Antibody Fv variants against a molybdopterin synthase sulfur carrier subunit

The target was the molybdopterin synthase sulfur carrier subunit from Actinomycetes: MQVHFFAAARSAAGTAQLSVPLAELSSATLGALIEHLGQSLEGTTPSGLTLAQVMEQCSFLVNGARSDAQAPLQDTDRVDVLPPFAGG

The starting Fv, numbered sequentially along its heavy (H:) and light (L:) chains, was: VH: EVQLVESGGDLVKPGGSLKLSCAASRFTDEGVDFSWVRQTPDKRLEWVATIEVTYGDTYYPDSVKGRFTISRDNAKNTLYLQMSSLRSEDTAMYYCARFDGVAMAYWGQGTSVTVSS VL: DVVMTQTPLSLPVSLGDQASISCRSSQSLKNFKGDSLLHWYLQKPGQSPKVLMYKASNRYSGVSDRFSGSGSGTDFTLKISRVEAEDLGVYFCSQDIDGSVTFGAGTKLELK

Predicted structure:
Amino acid sequence: MQVHFFAAARSAAGTAQLSVPLAELSSATLGALIEHLGQSLEGTTPSGLTLAQVMEQCSFLVNGARSDAQAPLQDTDRVDVLPPFAGG
Amino acid sequence: EVQLVESGGDLVKPGGSLKLSCAASRFTDEGVDFSWVRQTPDKRLEWVATIEVTYGDTYYPDSVKGRFTISRDNAKNTLYLQMSSLRSEDTAMYYCARFDGVAMAYWGQGTSVTVSS
Amino acid sequence: DVVMTQTPLSLPVSLGDQASISCRSSQSLKNFKGDSLLHWYLQKPGQSPKVLMYKASNRYSGVSDRFSGSGSGTDFTLKISRVEAEDLGVYFCSQDIDGSVTFGAGTKLELK
Repeated sequence: MQVHFFAAARSAAGTAQLSVPLAELSSATLGALIEHLGQSLEGTTPSGLTLAQVMEQCSFLVNGARSDAQAPLQDTDRVDVLPPFAGG
Repeated sequence: EVQLVESGGDLVKPGGSLKLSCAASRFTDEGVDFSWVRQTPDKRLEWVATIEVTYGDTYYPDSVKGRFTISRDNAKNTLYLQMSSLRSEDTAMYYCARFDGVAMAYWGQGTSVTVSS
Repeated sequence: DVVMTQTPLSLPVSLGDQASISCRSSQSLKNFKGDSLLHWYLQKPGQSPKVLMYKASNRYSGVSDRFSGSGSGTDFTLKISRVEAEDLGVYFCSQDIDGSVTFGAGTKLELK
């Protein structure tokens, strides 16, 4: 799937977008993707927050729909990582 | 303590352009996002722009997208709002505001923009 | 677009009254963690807005414990236990879920 990072999530991820195959996840769920992203990307915001820490405050859209940890994923999906107030 | 001072508000004709400034103390605090929020004559608040300070990503509502540009100059500790193709509905008090990680906790006093024939 | 609806738009009170202001959103404001990204601001006459509450129920630093917030998801309430003259002004709710910001129309708290 294609993952798009906004604001502080982009800062912590070090990129605006990333392709993640389902084969790299422990399960085909949004929760598994979030855990994978937090473990695999090691950047920080200027204030020193990791991507895992930033994602604790985010909402996540799967194909434009706000989703929870149990949301199923497909390799063709788009996931948006949205911190509060676009920079939160 | 954070201080924000807006300037550059004026009376302009429809279709005109105007550039607002916001001077900020402690502007160099890294990881701080800035926004412009306007208050229309009926007292409603409308968010109009945000700039993320690491990569300079900018965000706008559809009402101003393509007409307004937020920017910053770190050397001058100044936030800007370039407005173009101004319309009567852009008449408002324009505030700059600073997000502190939980809310827009710091607001300036505002600068007045009137778009009228 | 997330629409924020405040009621009432005008709330006349006597000093010492309890006041209650409602804010409803057209969509859930819950982020992934389950926090509701609903905030309250007060604009006193002649002043810019100032934050009162964040994430529905948390008082911002320096805000009196006479203010309390409740609700989650789509329905929220701000309460003032004993209105004082310094509380008069316009109260706005706002949301910042999904990377955009919208405000309610405001509730004017004013003396009878």

All structures and binding effects described here were predicted by computation, and none was measured.

The first mutant was L:S28W/L:N31I. The backbone of L:S28 had hydrogen-bonded to target R66, and L:N31 to the backbone of target Q57 (target residues carry no prefix). Predicted affinity decreased sharply, and no reliable pose emerged. A lost polar bond or the bulk of tryptophan may have been responsible.

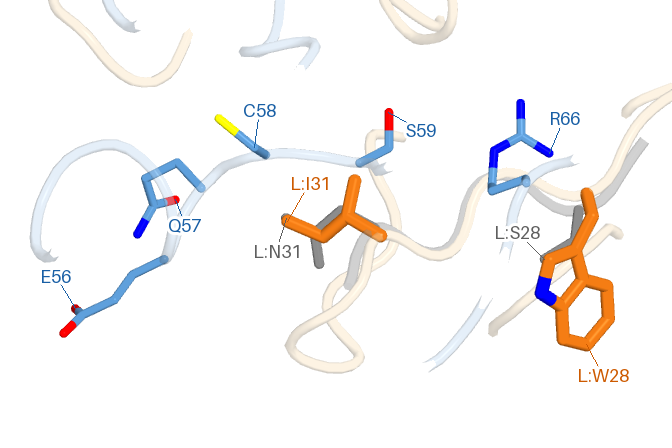
L:S28W/L:N31I near target Q57 and R66, with old side chains gray, new ones orange and target residues blue. These views use one predicted model apiece and draw its polar contacts as dashes; a bond that most other predictions lack is treated as absent in the text.

In H:S35E/H:G101N/L:D98G/L:G99R, the serine had rested against F85, H:G101 had lacked a stable contact, the aspartate had bonded to S59 and R66, and L:G99 had grazed L82, P83 and A86. The modelled interface improved greatly, and this mutant became the baseline. In a shifted pose, L:R99 lay against L82 and F85 and hydrogen-bonded to the backbones of P83 and P84. L:G98 held S59 through its backbone, without the salt bridge to R66. Arginine's long stem and polar tip plausibly suited this nonpolar loop with its exposed carbonyls, although no change was isolated.

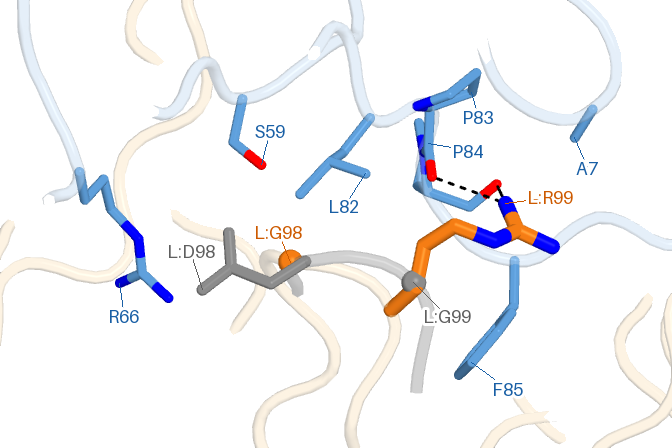
L:D98G/L:G99R with target S59, R66 and L82 to F85.

H:N101L replaced an asparagine that had only brushed G87 and G88. Predicted affinity was essentially unchanged, and the baseline was kept. Leucine reached L49, V54 and Q57, but the pose moved and H:D33 and H:T50 left F85, so gains and losses may have cancelled.

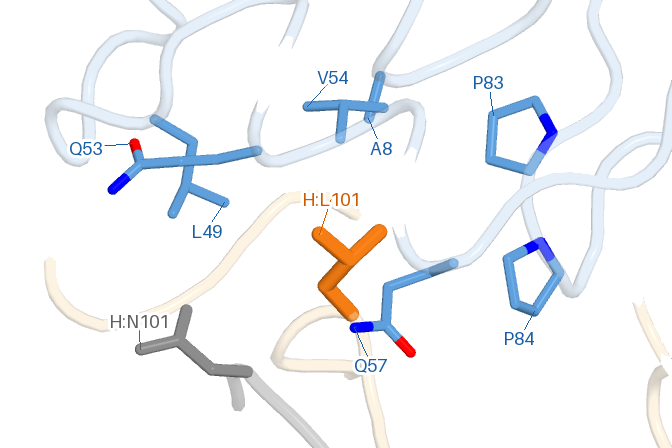
H:N101L near target L49, V54 and Q57, with the old binder superposed on the new pose.

L:Q27E/L:F32I/L:G98K/L:V101L altered two loops. L:Q27 had grazed R66, L:G98 had bonded to S59, and L:V101 had contacted F85. L:F32 had nestled against I34, F60 and A69, with a backbone bond to C58. The mutant was a poorer predicted binder. L:E27 formed a salt bridge with R66, and L:I32 and L:L101 preserved the packing, but L:K98 lost its bond to S59. Position 98 may have had little room for lysine, though any of the changes could have contributed.

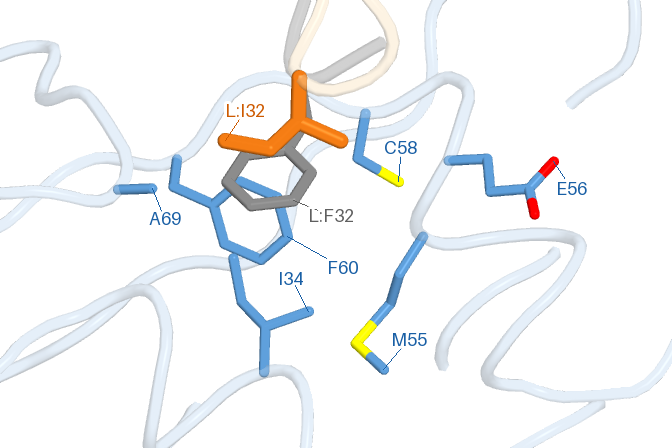
L:F32I among target I34, E56, F60 and A69.

L:N31D/L:F32S replaced the asparagine bonded to Q57 and the ring lying against I34, F60 and A69. The modelled interface deteriorated severely, leaving no dependable pose. Serine was probably too small and polar for that patch, and aspartate could not donate a hydrogen bond as asparagine could.

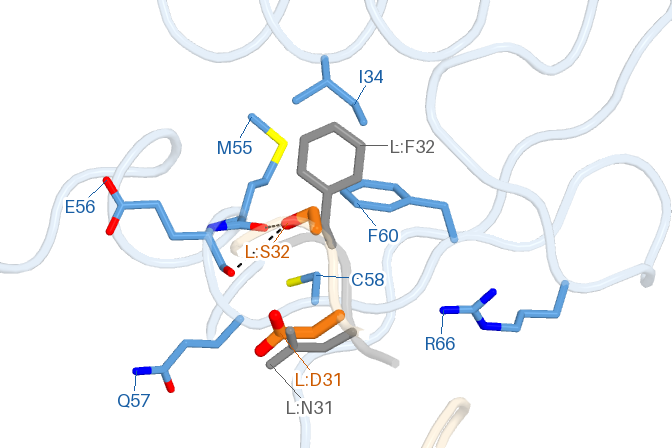
L:N31D/L:F32S beside target I34, Q57 and F60.

L:Q27M changed a glutamine in marginal contact with R66. Predicted affinity increased, and the change was carried forward. Methionine made equally little contact, so the contacts did not explain the gain.

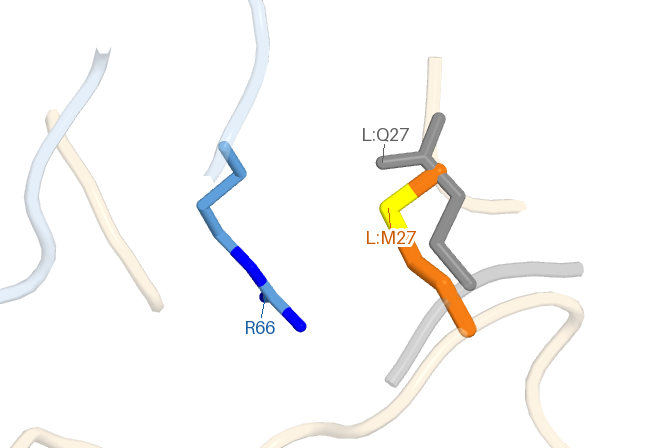
L:Q27M next to target R66.

In H:D33R/L:R99K, the aspartate had skimmed F85 and G88, while the arginine had gripped the stretch from L82 to F85. This was a much poorer predicted binder that could not be placed with confidence. Lysine may have failed to reproduce arginine's backbone hydrogen bonds, or the heavy-chain charge reversal may have been disruptive.

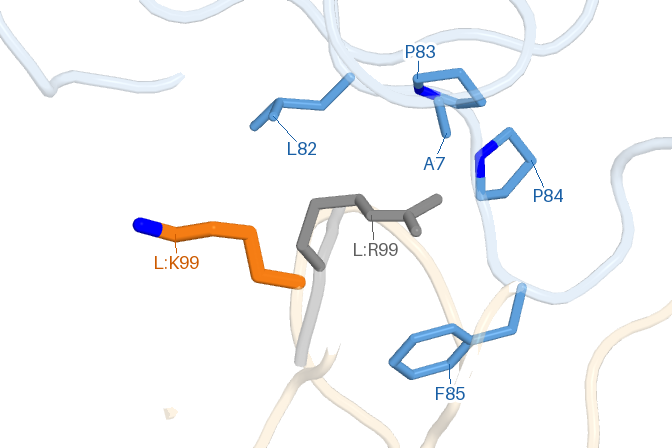
L:R99K with target L82, P83, P84 and F85.

H:N101T replaced an asparagine that by then lay lightly against A86 and G87. Predicted affinity fell steeply. Threonine kept those faint contacts, while L:G98 lost its bond to S59. Because leucine had been tolerated, branching next to the backbone might have disturbed the loop, but the local contacts offered no explanation.

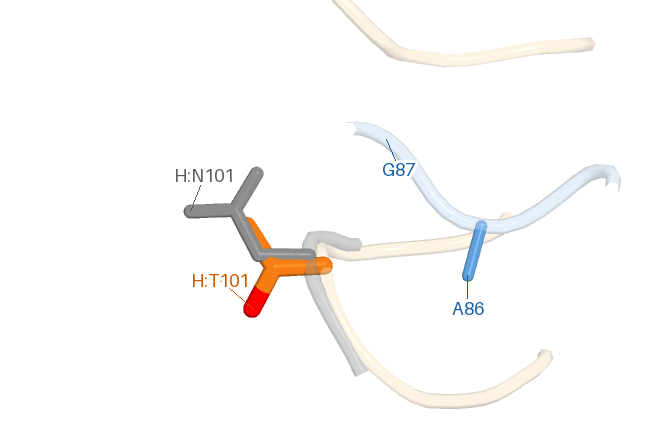
H:N101T beside target A86 and G87.

H:V102S/L:F32K exchanged a valine grazing A86 and the phenylalanine contacting I34, E56, F60 and A69. The modelled interface deteriorated markedly. H:S102 merely brushed F85, and L:K32 engaged only E56, giving up the nonpolar patch and the C58 bond. The cost of burying a charge was a likely contributor.

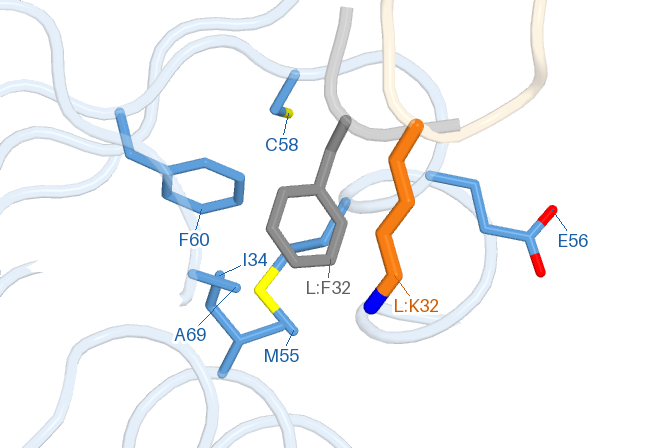
L:F32K with target I34, E56, C58 and F60.

H:D57G removed a side chain that made only slight contact with F6. A large decrease in predicted affinity followed. Glycine had no persistent contact, and nearby H:Y55 lost its packing against R10 and a hydrogen bond to S11. Added flexibility may have unsettled CDR-H2.

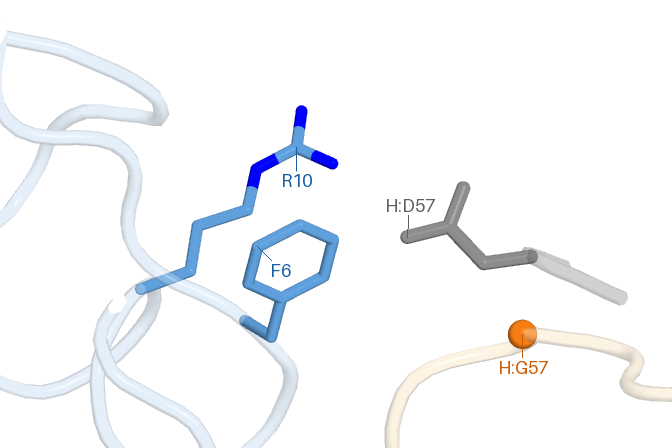
H:D57G near target F6 and R10.

L:M27Q/L:F32L restored glutamine where methionine had grazed R66, and replaced the ring on I34, E56, F60 and A69. The result was a better predicted binder and became the baseline. L:Q27 hydrogen-bonded to R66, while L:L32 kept the C58 bond and traded A69 for M55. Only L:F32L distinguished this design from the second mutant, which it surpassed, suggesting that leucine fitted the patch better.

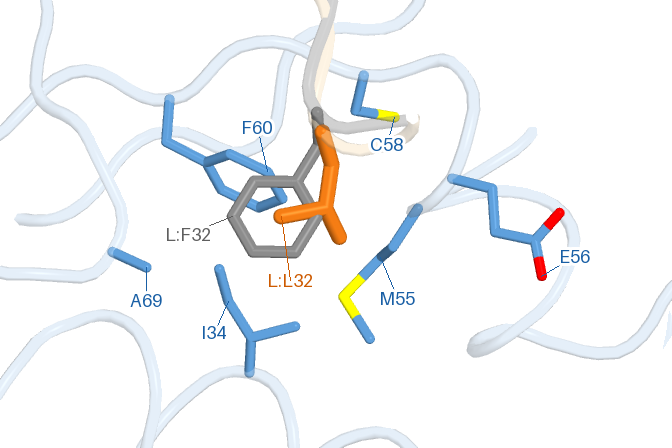
L:F32L among target I34, M55, F60 and A69.

In H:E35W/L:N31S/L:D35Q/L:D96I, the asparagine had bonded to Q57, and the three acidic residues had lightly touched F85, Q57 and P84, respectively. Predicted affinity dropped greatly, with no credible pose. Shortening L:N31 or crowding the target loop with larger side chains could have accounted for this.

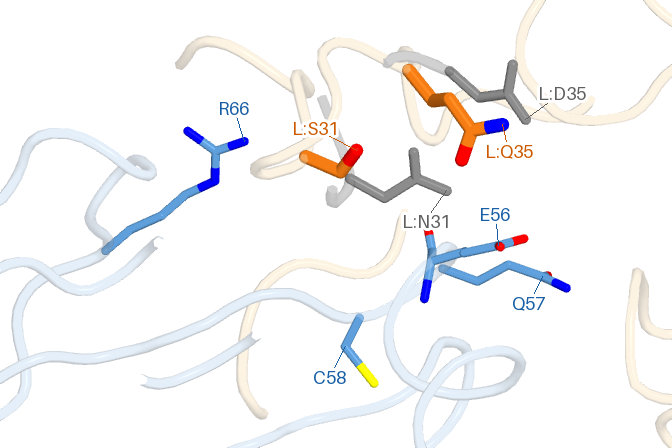
L:N31S/L:D35Q near target E56, Q57 and C58.

H:N101L/L:R99F changed the asparagine skirting G87 and G88 and the arginine bonded to P83 and P84. The mutant was a far poorer predicted binder. H:L101 again reached L49, V54 and Q57, while L:F99 contacted L61, L82 and G87 without arginine's bonds. As H:N101L had been neutral on an earlier baseline, losing arginine was the likelier cause.

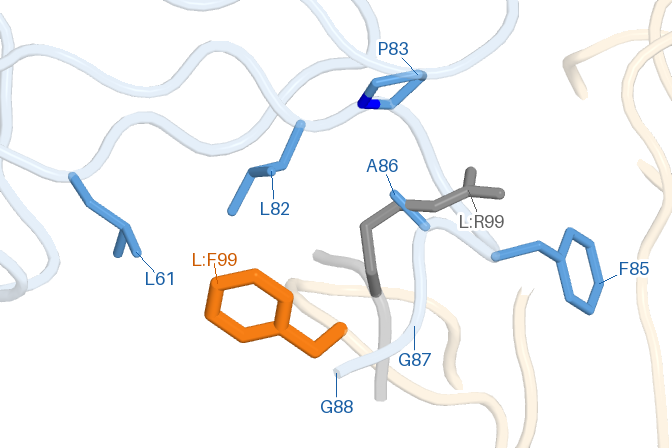
L:R99F with target L61, L82, P83 and G87.

L:D35L/L:D96W replaced aspartates at the fringes of Q57 and P84. The modelled interface deteriorated drastically, and its geometry was uncertain. Such weak original contacts did not explain the loss, although the aspartates might have supported the binder's own loops.

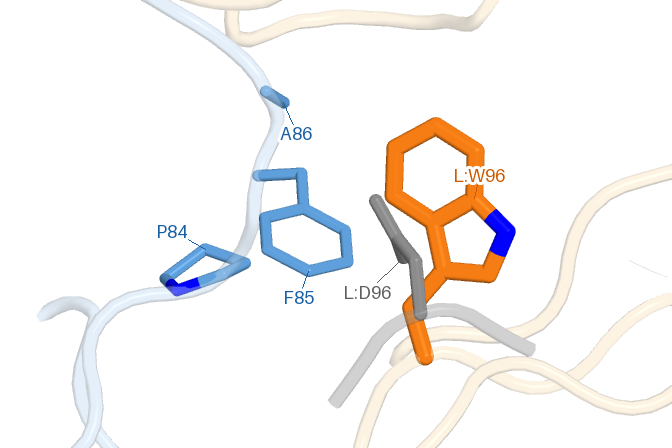
L:D96W near target P84, F85 and A86, with the mutant superposed on the earlier pose.

In H:D100I/L:N31Q/L:L32M/L:V101Y, the aspartate had shared a backbone bond with G87, the asparagine had bonded to Q57, the leucine had covered the I34 patch, and the valine had met F85. Predicted affinity decreased greatly, and no pose could be trusted. Longer side chains may have overfilled closely fitted sites.

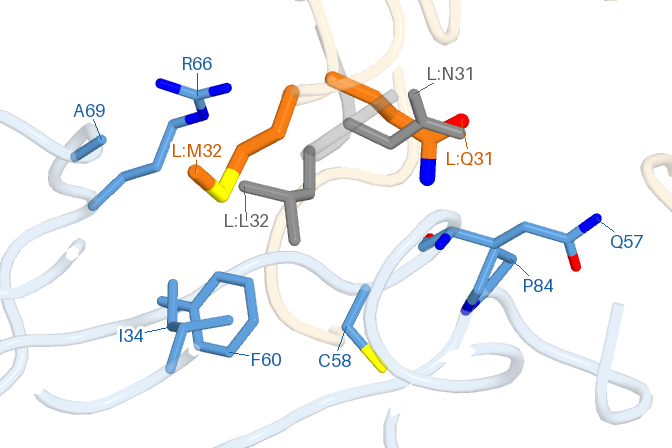
L:N31Q/L:L32M beside target I34, Q57 and F60.

H:Y55G/H:F99H/L:I97S/L:R99L involved both chains. H:Y55 had contacted A7, R10 and S11, H:F99 had met F85 and A86, L:I97 had rested on S59 and R66, and L:R99 had held L82 to F85. The modelled interface deteriorated. H:H99 retained its contacts, L:S97 bonded to R66, and L:L99 packed against F6, L82, P83 and F85, but H:G55 was disengaged. The new contacts apparently did not replace the hydrogen bonds of tyrosine and arginine.

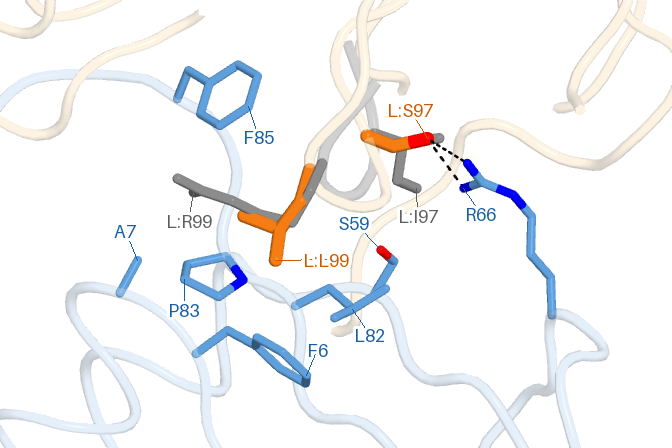
L:I97S/L:R99L with target F6, R66, L82 and F85.

The best design was the eleventh mutant, a far better predicted binder than the start, carrying H:S35E/H:G101N/L:F32L/L:D98G/L:G99R: VH: EVQLVESGGDLVKPGGSLKLSCAASRFTDEGVDFEWVRQTPDKRLEWVATIEVTYGDTYYPDSVKGRFTISRDNAKNTLYLQMSSLRSEDTAMYYCARFDNVAMAYWGQGTSVTVSS VL: DVVMTQTPLSLPVSLGDQASISCRSSQSLKNLKGDSLLHWYLQKPGQSPKVLMYKASNRYSGVSDRFSGSGSGTDFTLKISRVEAEDLGVYFCSQDIGRSVTFGAGTKLELK

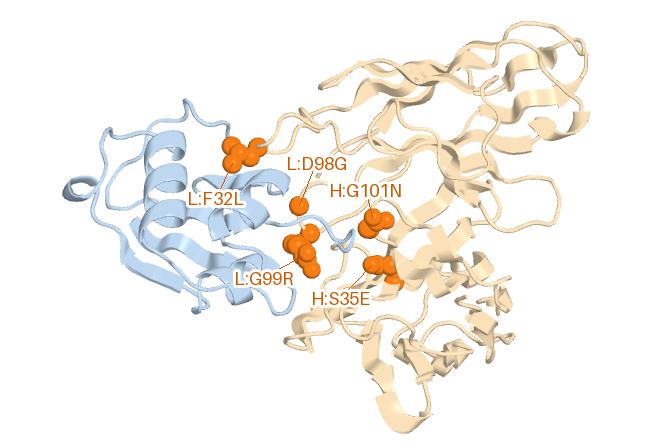
The final complex, with the target pale blue, the binder pale orange and side chains differing from the start as orange spheres.

Overall, the predictions favored a binder that enclosed the target's C-terminal loop. Target F85 was surrounded by H:W47, H:T50, H:Y59, H:F99 and L:V101, while L:R99 supplied both packing and hydrogen bonds to the target backbone, with a small L:G98 beside S59. The patch around I34, M55 and F60 favored a hydrophobic residue at L:32, with leucine the best of those tried. L:N31 at Q57 and H:Y55 at S11 provided further polar anchors, although neither was tested alone.

The predictions disfavored threonine at H:101 and glycine at H:57, despite the sparse contacts at those positions. They also disfavored combinations that put serine or lysine at L:32, replaced L:N31 or L:R99, or introduced a bulky hydrophobic side chain in place of L:D96.